A surface rich in charged side chains poses a difficult chemical problem: a binder must compete with water for those groups while finding enough nonpolar surface to bury. The site on mouse odorant-binding protein 1a was of this kind, with glutamates, lysine and arginines spread over helix, strand and loop. Every structure and binding outcome described here was predicted by computation, and none was measured.

Target sequence: AMEGPWKTVAIAADRVDKIERGGELRIYCRSLTCEKECKEMKVTFYVNENGQCSLTTITGYLQEDGKTYKTQFQGNNRYKLVDESPENLTFYSENVDRADRKTKLLFILGHGPLTSEQKEKFAELAEEKGIPAGNIREVLITDYCPE

Starting 88-residue minibinder: DEEVEEVFEDFIREARREYEEFVEDVRRETERLERELFEAYEEYRDSGEEGGESLEEYLSRVRFHLEVFVYRVQRLARRFILAVLEAA

Here is the predicted structure of the unmutated complex.
């Protein structure tokens, strides 16, 4: 199940500025909570705004395809789970910000740093999605919202 | 014996071909790493104008590329070994 404590371990984005320090999509996840049989997913996370970390909870709404969650955060977002293991959840996401700029993202959620094998797998997945591996940020080990 | 020597020579020819493919694959991975490390350095150097990426953040990105590179080369080496053993 997708519920539980989950931290953002790594993010990749084709607009890398969105996930750099202070970026509006540099999301430090803390937990996922299912409601209404996971038709609604509450996501609790920190973002760093102007040097201050703010804890926020938003709701993702499962779409009719049974796979895509839509959220409102810094524009419109679609999230789809593309890989799942006991240790990690990997989401592919598309954001459209208020200036209608589109960003493709990958989020890895987990509980600790990636192994070399997991890093290589993530780099391959990013390239498959058109995201350069150089746009990967290991946000768990450079987390600016500790706790 | 002539027949034994021909079988051995065929094996060595196949092994050399596999070795040459392995070397070429490693060369391509090295070129990718060089680009990735150069780009990471440029981003770090240029970031100082906007509040700066820390050295720790820069080294984290470098470590990521190095670990991926080493993992890939190890995989290529294992593939080479298996290919030579199948030619035997």
């Amino acid at each position: 199940a997708m519920e539980g404590p989950w931290k953002t371990v790594a993010i990749a984005a084709d607009r890398v500025d969105k996930i750099e320090r202070g970026g509006e999509l540099r999301i430090y996840c803390r937990s996922l909570t299912c409601e209404k049989e996971c038709k609604e997913m509450k996501v609790t996370f920190y973002v760093n705004e102007n040097g201050q970390c703010s804890l926020t909870t938003i709701t993702g709404y499962l779409q009719e395809d049974g796979k895509t969650y839509k959220t409102q955060f810094q524009g419109n977002n679609r999230y789809k789970l593309v890989d799942e293991s006991p240790e990690n959840l990997t989401f592919y996401s598309e954001n459209v910000d208020r200036a209608d700029r589109k960003t493709k993202l990958l989020f890895i959620l987990g509980h600790g740093p990636l192994t070399s094998e997991q890093k290589e797998k993530f780099a391959e997945l990013a390239e498959e999605k058109g995201i350069p591996a150089g746009n990967i940020r290991e946000v768990l080990i450079t987390d600016y919202c500790p706790e | 014996d002539e027949e034994v020597e021909e079988v051995f020579e065929d094996f060595i020819r196949e092994a050399r071909r596999e070795y040459e493919e392995f070397v070429e694959d490693v060369r391509r991975e090295t070129e990718r790493l060089e680009r990735e490390l150069f780009e990471a350095y440029e981003e770090y150097r240029d970031s100082g104008e906007e509040g700066g990426e820390s050295l720790e953040e820069y080294l984290s990105r470098v470590r990521f590329h190095l670990e991926v590179f080493v993992y890939r080369v190890q995989r290529l080496a294992r593939r080479f070994i298996l290919a030579v053993l199948e030619a035997a």

A script chose the mutations, and each candidate was built from and compared with the best design so far, called the reference. All mutated residues belonged to the binder, which faced the site mainly with its second helix. Glu20, Arg21 and all residues numbered above 100 belonged to the target.

## Candidate 1

Arginine 72, which lay against target Glu120 and formed a salt bridge with it, was mutated to leucine. The predicted consequence was greatly weakened binding. No reliable binding arrangement emerged, probably because leucine could not replace the charge pairing on the second helix.

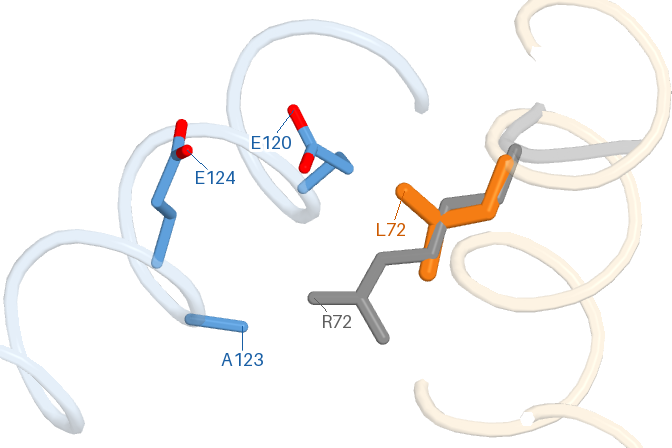
Arginine 72 to leucine near target Glu120 and Glu124, with the old side chain gray, the new one orange and target residues blue. Each close-up shows one of several predicted models, with close polar atoms joined by dashes; a bond that most other predictions lack is treated as absent in the text.

## Candidate 2

The mutations were glycine 52 to methionine, glutamate 67 to glutamine, tyrosine 71 to aspartate and arginine 72 to lysine. Loop residue Gly52 had grazed target Arg21, Glu67 had bonded to Ser116 and Lys119, and Tyr71 and Arg72 had both met Glu120. The set seemed to diminish predicted affinity sharply. The complex was uncertain; aspartate beside Glu117 and Glu120 may have been repelled, although its effect was not isolated.

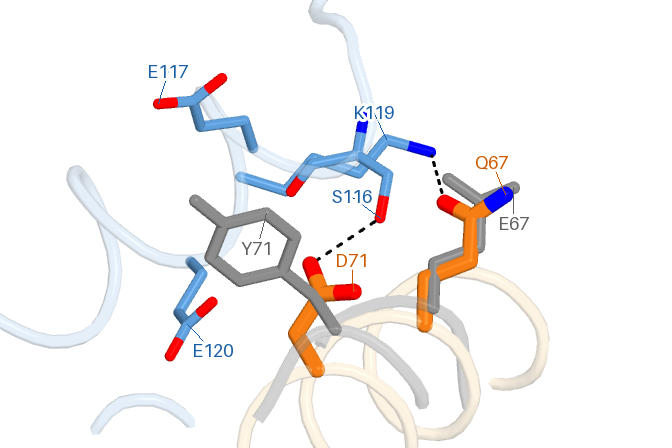
Tyrosine 71 to aspartate and glutamate 67 to glutamine, with target Ser116, Glu117, Lys119 and Glu120.

## Candidate 3

This candidate combined glutamate 56 to leucine, phenylalanine 64 to valine, glutamate 67 to leucine and valine 68 to lysine. Glu56 had skirted target Ile141, the others had contacted Lys119, and Phe64 had also reached Ala123, Ile136 and Glu138. The modelled variant performed far worse than the reference and could not be placed with confidence. Loss of the ring and a new positive charge near Lys119 were plausible causes.

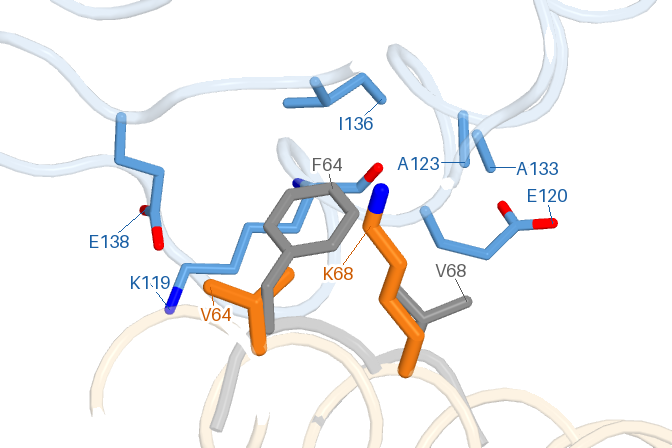
Phenylalanine 64 to valine and valine 68 to lysine, overlaid on the reference pose near target Lys119 and Ile136.

## Candidate 4

Glutamate 36 to aspartate and glycine 52 to lysine altered marginal contacts, while arginine 61 to glutamate and phenylalanine 64 to tyrosine replaced residues resting on target Arg137 and Ile136, respectively. The computed consequence was much weaker binding. No dependable complex was available to explain this, and charge alone should have favored glutamate beside Arg137.

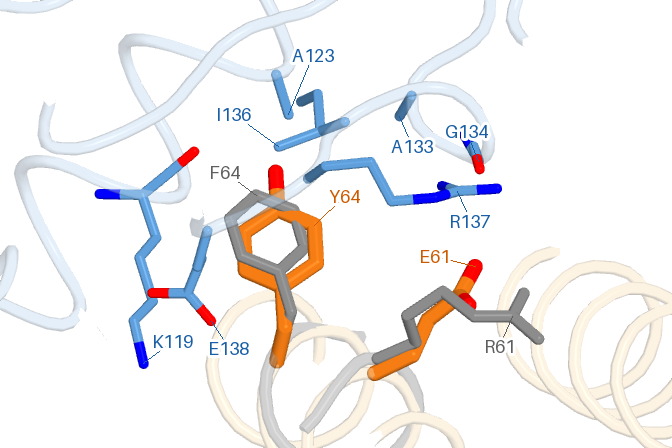
Phenylalanine 64 to tyrosine and arginine 61 to glutamate, overlaid on the reference pose near target Ile136 and Arg137.

## Candidate 5

Glutamate 67, hydrogen-bonded to target Ser116 and salt-bridged to Lys119, was mutated to tyrosine. This seemed to diminish predicted affinity severely. The binder's placement became uncertain, suggesting that a bulky ring was a poor substitute in this polar spot.

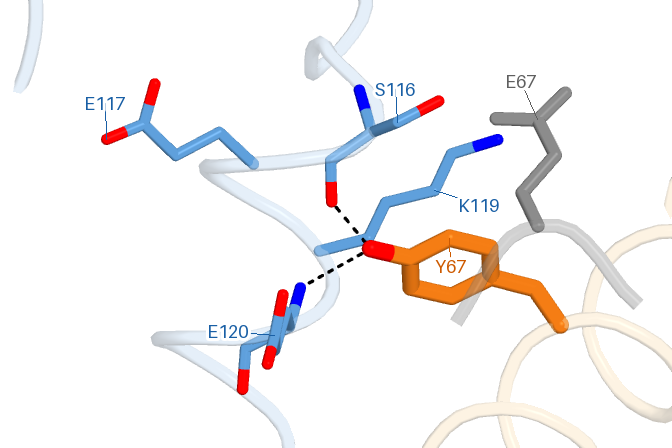
Glutamate 67 to tyrosine beside target Ser116 and Lys119.

## Candidate 6

The mutations were glycine 51 to serine, glutamate 57 to glutamine, glutamate 67 to asparagine and valine 68 to threonine. Gly51 had brushed target Arg21, Glu57 had contacted Thr142 and Tyr144, and Glu67 and Val68 had rested on Lys119. The variant was predicted to perform far worse than the reference. No convincing complex formed, perhaps because losing the Lys119 salt bridge compounded the cost of making position 68 polar.

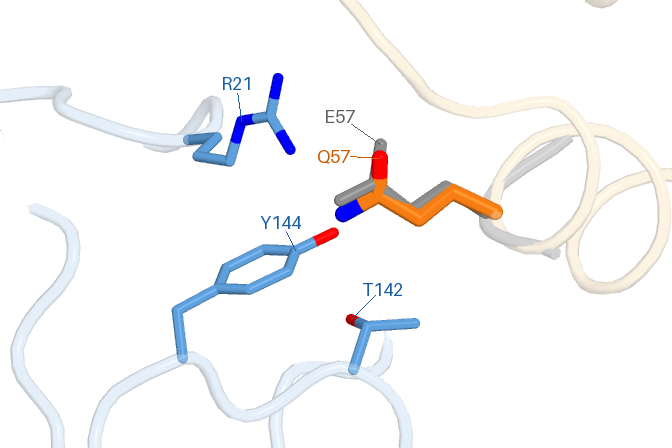
Glutamate 57 to glutamine, overlaid on the reference pose near target Arg21, Thr142 and Tyr144.

## Candidate 7

Arginine 75, salt-bridged to target Glu120 and Glu124, was mutated to tyrosine. The expected consequence was a large loss of binding. The model gave no trustworthy arrangement, consistent with this acidic patch needing a positive partner.

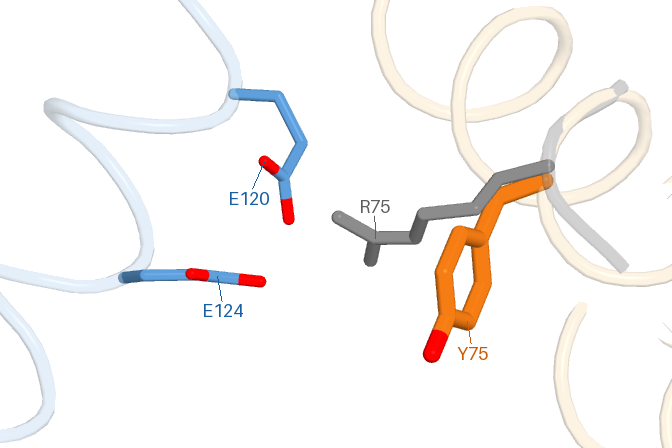
Arginine 75 to tyrosine, overlaid on the reference pose near target Glu120 and Glu124.

## Candidate 8

Tyrosine 71, which lay across target Ser116, Glu117 and Glu120, was mutated to valine. The mutation seemed to enhance predicted affinity, and this candidate became the reference. Valine kept the same partners, while binder Val68 gained contact with Ala123 and binder Arg72 a salt bridge to Glu127. The smaller side chain may have let the helix settle more snugly.

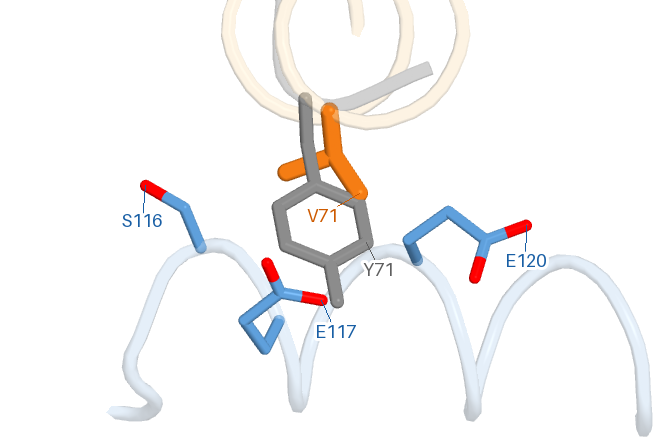
Tyrosine 71 to valine against target Ser116, Glu117 and Glu120.

## Candidate 9

Glutamate 43 to alanine was combined with glycine 52 to alanine, serine 54 to tyrosine and histidine 65 to lysine. Glu43, on the first helix, had paired with target Arg137; the others had made only glancing contacts. The modelled variant performed worse than the reference. Tyr54 settled against Arg21, but the Arg137 bridge disappeared, binder Glu57 left Thr142, and binder Arg32 switched from Glu127 to Glu20, approaching the like-charged Arg137. These losses apparently outweighed the gains.

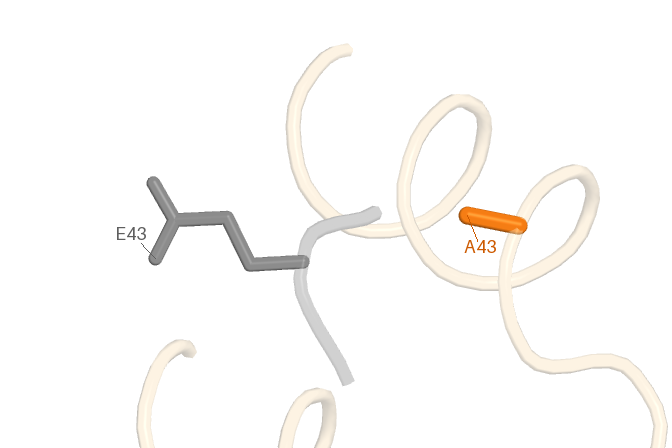
Glutamate 43 to alanine, with the old binder overlaid on the new pose and no target residue close enough to draw.

## Candidate 10

The mutations were glutamate 36 to arginine, glutamate 43 to serine, glutamate 56 to aspartate and glutamate 67 to glutamine. Glu36 had sat near target Glu127 and Glu56 near Ile141, while Glu43 and Glu67 had paired with Arg137 and Lys119. The predicted consequence was preserved binding, and the reference stood. Both salt bridges vanished, as did that between binder Arg32 and Glu127, but Gln67 hydrogen-bonded to Ser116 and Lys119. Those bonds and reduced repulsion at Glu127 may have compensated.

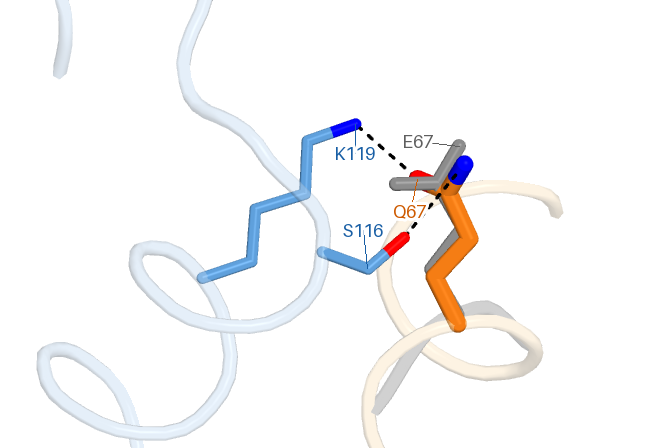
Glutamate 67 to glutamine beside target Ser116 and Lys119.

## Candidate 11

Valine 71, in contact with target Ser116, Glu117 and Glu120, was mutated to isoleucine. This seemed to leave predicted affinity intact, and valine was retained. Isoleucine touched the same residues, so its extra carbon apparently added little.

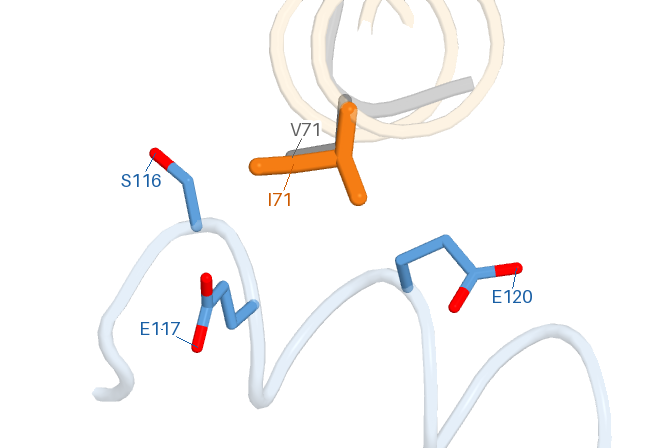
Valine 71 to isoleucine against target Ser116, Glu117 and Glu120.

## Candidate 12

This candidate carried glutamate 56 to asparagine, arginine 63 to glutamine, phenylalanine 64 to isoleucine and arginine 72 to lysine. Glu56 had been peripheral, Arg63 near target Lys119, Phe64 against Ile136, and Arg72 paired with Glu120 and Glu127. In the prediction it performed far worse than the reference, with no well-defined complex. Losing the aromatic ring or arginine's broad charged group could have been responsible.

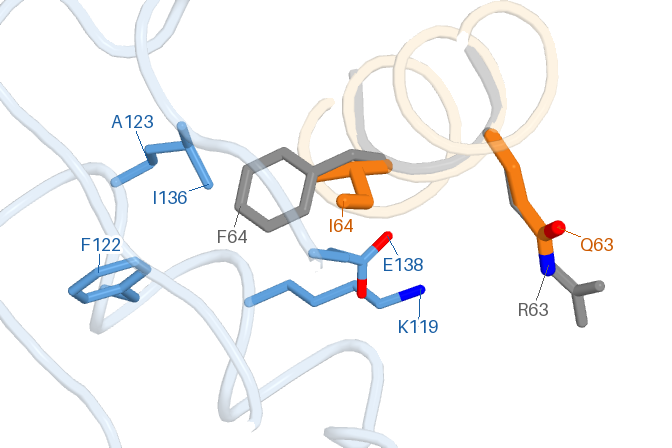
Phenylalanine 64 to isoleucine and arginine 63 to glutamine, overlaid on the reference pose near target Lys119, Ile136 and Glu138.

## Candidate 13

Arginine 63, close to the similarly charged target Lys119, was mutated to aspartate. The computed consequence was essentially unchanged binding, and the reference was kept. Asp63 formed a salt bridge with Lys119, but such pairs often gain little when exposed to water, which may have applied here.

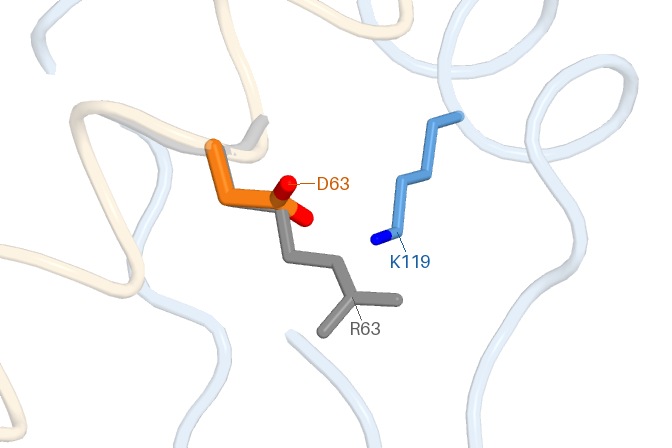
Arginine 63 to aspartate beside target Lys119.

## Candidate 14

The mutations were glycine 52 to glutamine, serine 54 to tryptophan, arginine 61 to tyrosine and valine 68 to histidine. The first two positions had grazed target Arg21, Arg61 had lain along Arg137, and Val68 had nestled among Lys119, Glu120 and Ala123. The set seemed to diminish predicted affinity greatly. No reliable placement was found, possibly because histidine crowded the space that valine had filled.

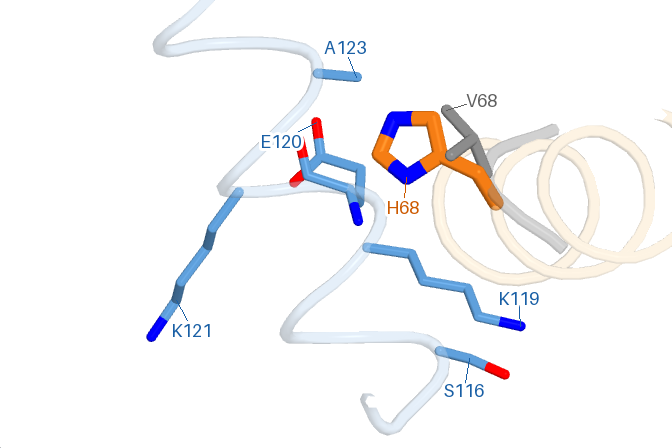
Valine 68 to histidine, overlaid on the reference pose near target Lys119, Glu120 and Ala123.

## Candidate 15

Glutamate 29 to glutamine and serine 54 to threonine, at positions with little or no target contact, accompanied phenylalanine 64 to tyrosine and glutamate 67 to threonine, both beside target Lys119. The modelled variant performed on par with the reference and was not adopted. Tyr64 kept the ring's contacts and hydrogen-bonded to the Lys119 backbone, while Thr67 touched Ser116 and Lys119. This may have offset contacts lost at Arg137 and Thr142, and suggested that tyrosine alone did not explain candidate 4.

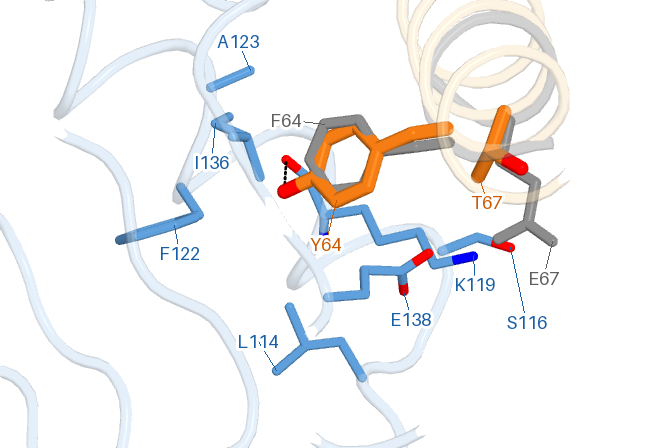
Phenylalanine 64 to tyrosine and glutamate 67 to threonine, with target Ser116, Lys119, Ile136 and Glu138.

## Candidate 16

Phenylalanine 64, seated among target Lys119, Ile136 and Glu138, was mutated to aspartate. The predicted consequence was drastically weakened binding. No credible complex remained, probably because a short, charged side chain near Glu138 could not replace the ring's nonpolar surface.

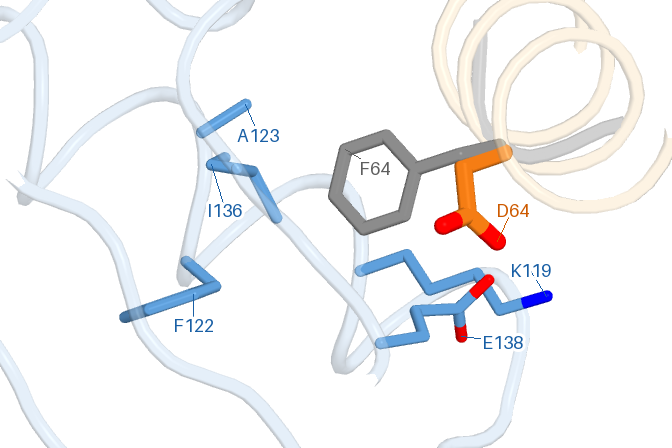
Phenylalanine 64 to aspartate, overlaid on the reference pose near target Lys119, Ile136 and Glu138.

## Candidate 17

The mutations were arginine 16 to glutamate, serine 60 to isoleucine, arginine 63 to aspartate and glutamate 67 to serine. Arg16 had lacked a stable contact, Ser60 had hydrogen-bonded to target Glu138, Arg63 had sat near Lys119, and Glu67 had bonded to Ser116 and Lys119. Together they seemed to enhance predicted affinity, and all were carried into the new reference.

Ile60 lay against Glu138 and Ile141, Asp63 paired with Lys119 despite nearby Glu138, and Ser67 touched Ser116 and hydrogen-bonded to Lys119. Binder Phe64 regained Ala123, while binder Glu57 lost Thr142. Added nonpolar contact and a relocated salt bridge plausibly helped, but no single mutation could be credited, and Asp63 alone had been neutral.

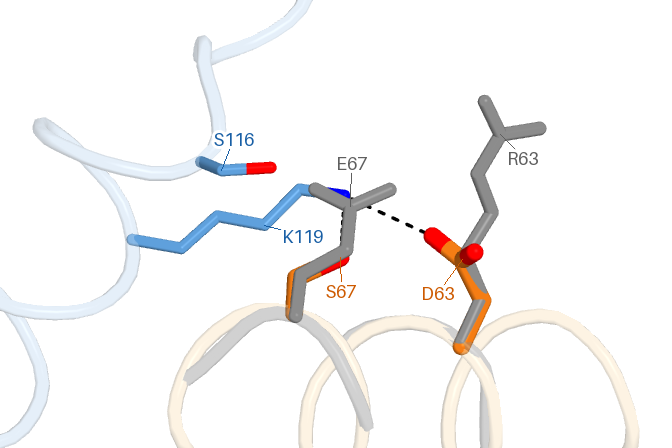
Glutamate 67 to serine and arginine 63 to aspartate beside target Ser116 and Lys119.

## Candidate 18

Arginine 72 to leucine recurred in the new reference, where the arginine still paired with target Glu120. The variant was predicted to perform far worse than the reference. Leucine touched Glu120 without a salt bridge, and binder Phe64 and Val68 both lost Ala123, suggesting that the charge pair helped to seat the helix.

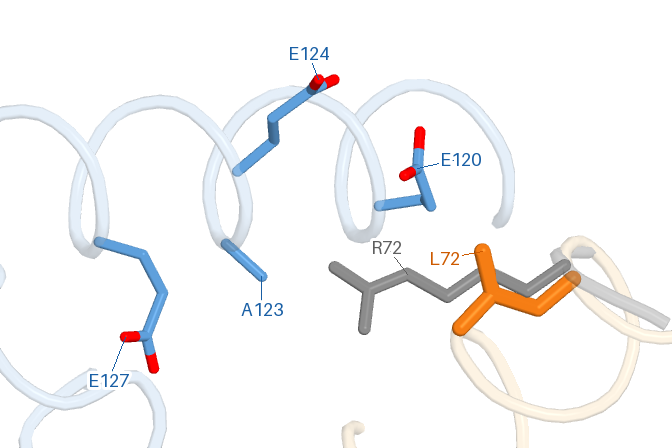
Arginine 72 to leucine near target Glu120, Ala123, Glu124 and Glu127.

## Candidate 19

This candidate combined glutamate 36 to aspartate, valine 71 to serine, arginine 72 to alanine and arginine 75 to glutamate. Glu36 had sat near target Glu127, Val71 had covered Ser116, Glu117 and Glu120, and both arginines had paired with Glu120. The set seemed to diminish predicted affinity steeply. The binding arrangement was unresolved, most likely because the acidic patch now faced a negative charge instead of its positive partners.

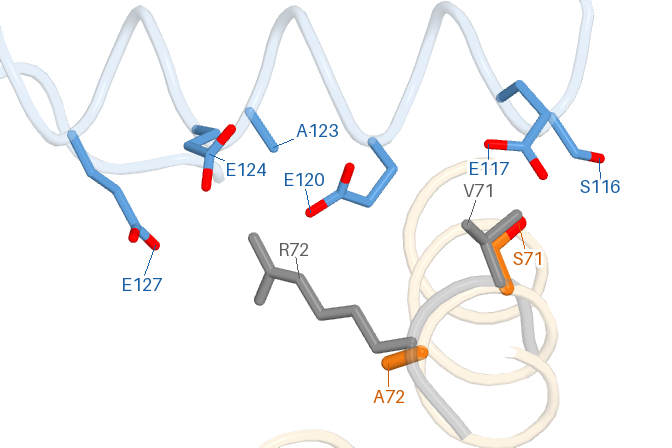
Valine 71 to serine and arginine 72 to alanine, overlaid on the reference pose near target Glu117, Glu120 and Glu124.

## Resulting design and site preferences

Candidate 17 was the best design overall and was predicted to bind better than the start. It carried arginine 16 to glutamate, serine 60 to isoleucine, arginine 63 to aspartate, glutamate 67 to serine and tyrosine 71 to valine, and its interface was modelled with confidence.

Final sequence: DEEVEEVFEDFIREAEREYEEFVEDVRRETERLERELFEAYEEYRDSGEEGGESLEEYLIRVDFHLSVFVVRVQRLARRFILAVLEAA

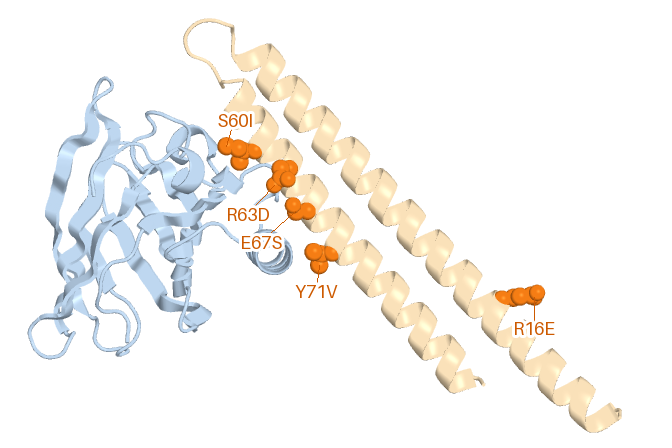
The final complex, with the target pale blue, the binder pale orange and side chains that differ from the start as orange spheres.

The predictions favored a binder helix with a nonpolar center flanked by complementary charges. At the center, position 64 suited an aromatic ring against target Lys119, Ala123, Ile136 and Glu138, supported by valine at 68, which was never varied alone. Valine or isoleucine served at 71, where valine outperformed tyrosine. Arginines at 72 and 75 supplied positive charge toward Glu120 and its acidic neighbors.

Position 67 accepted modest polar side chains beside Ser116 and Lys119, and the best combination joined serine there with isoleucine at 60 and aspartate at 63. The salt bridge from binder Glu43 appeared dispensable in some combinations. The predictions argued against removing the positive charge at 72 or 75, placing a bulky ring at 67, or replacing the ring at 64 with a smaller or acidic side chain.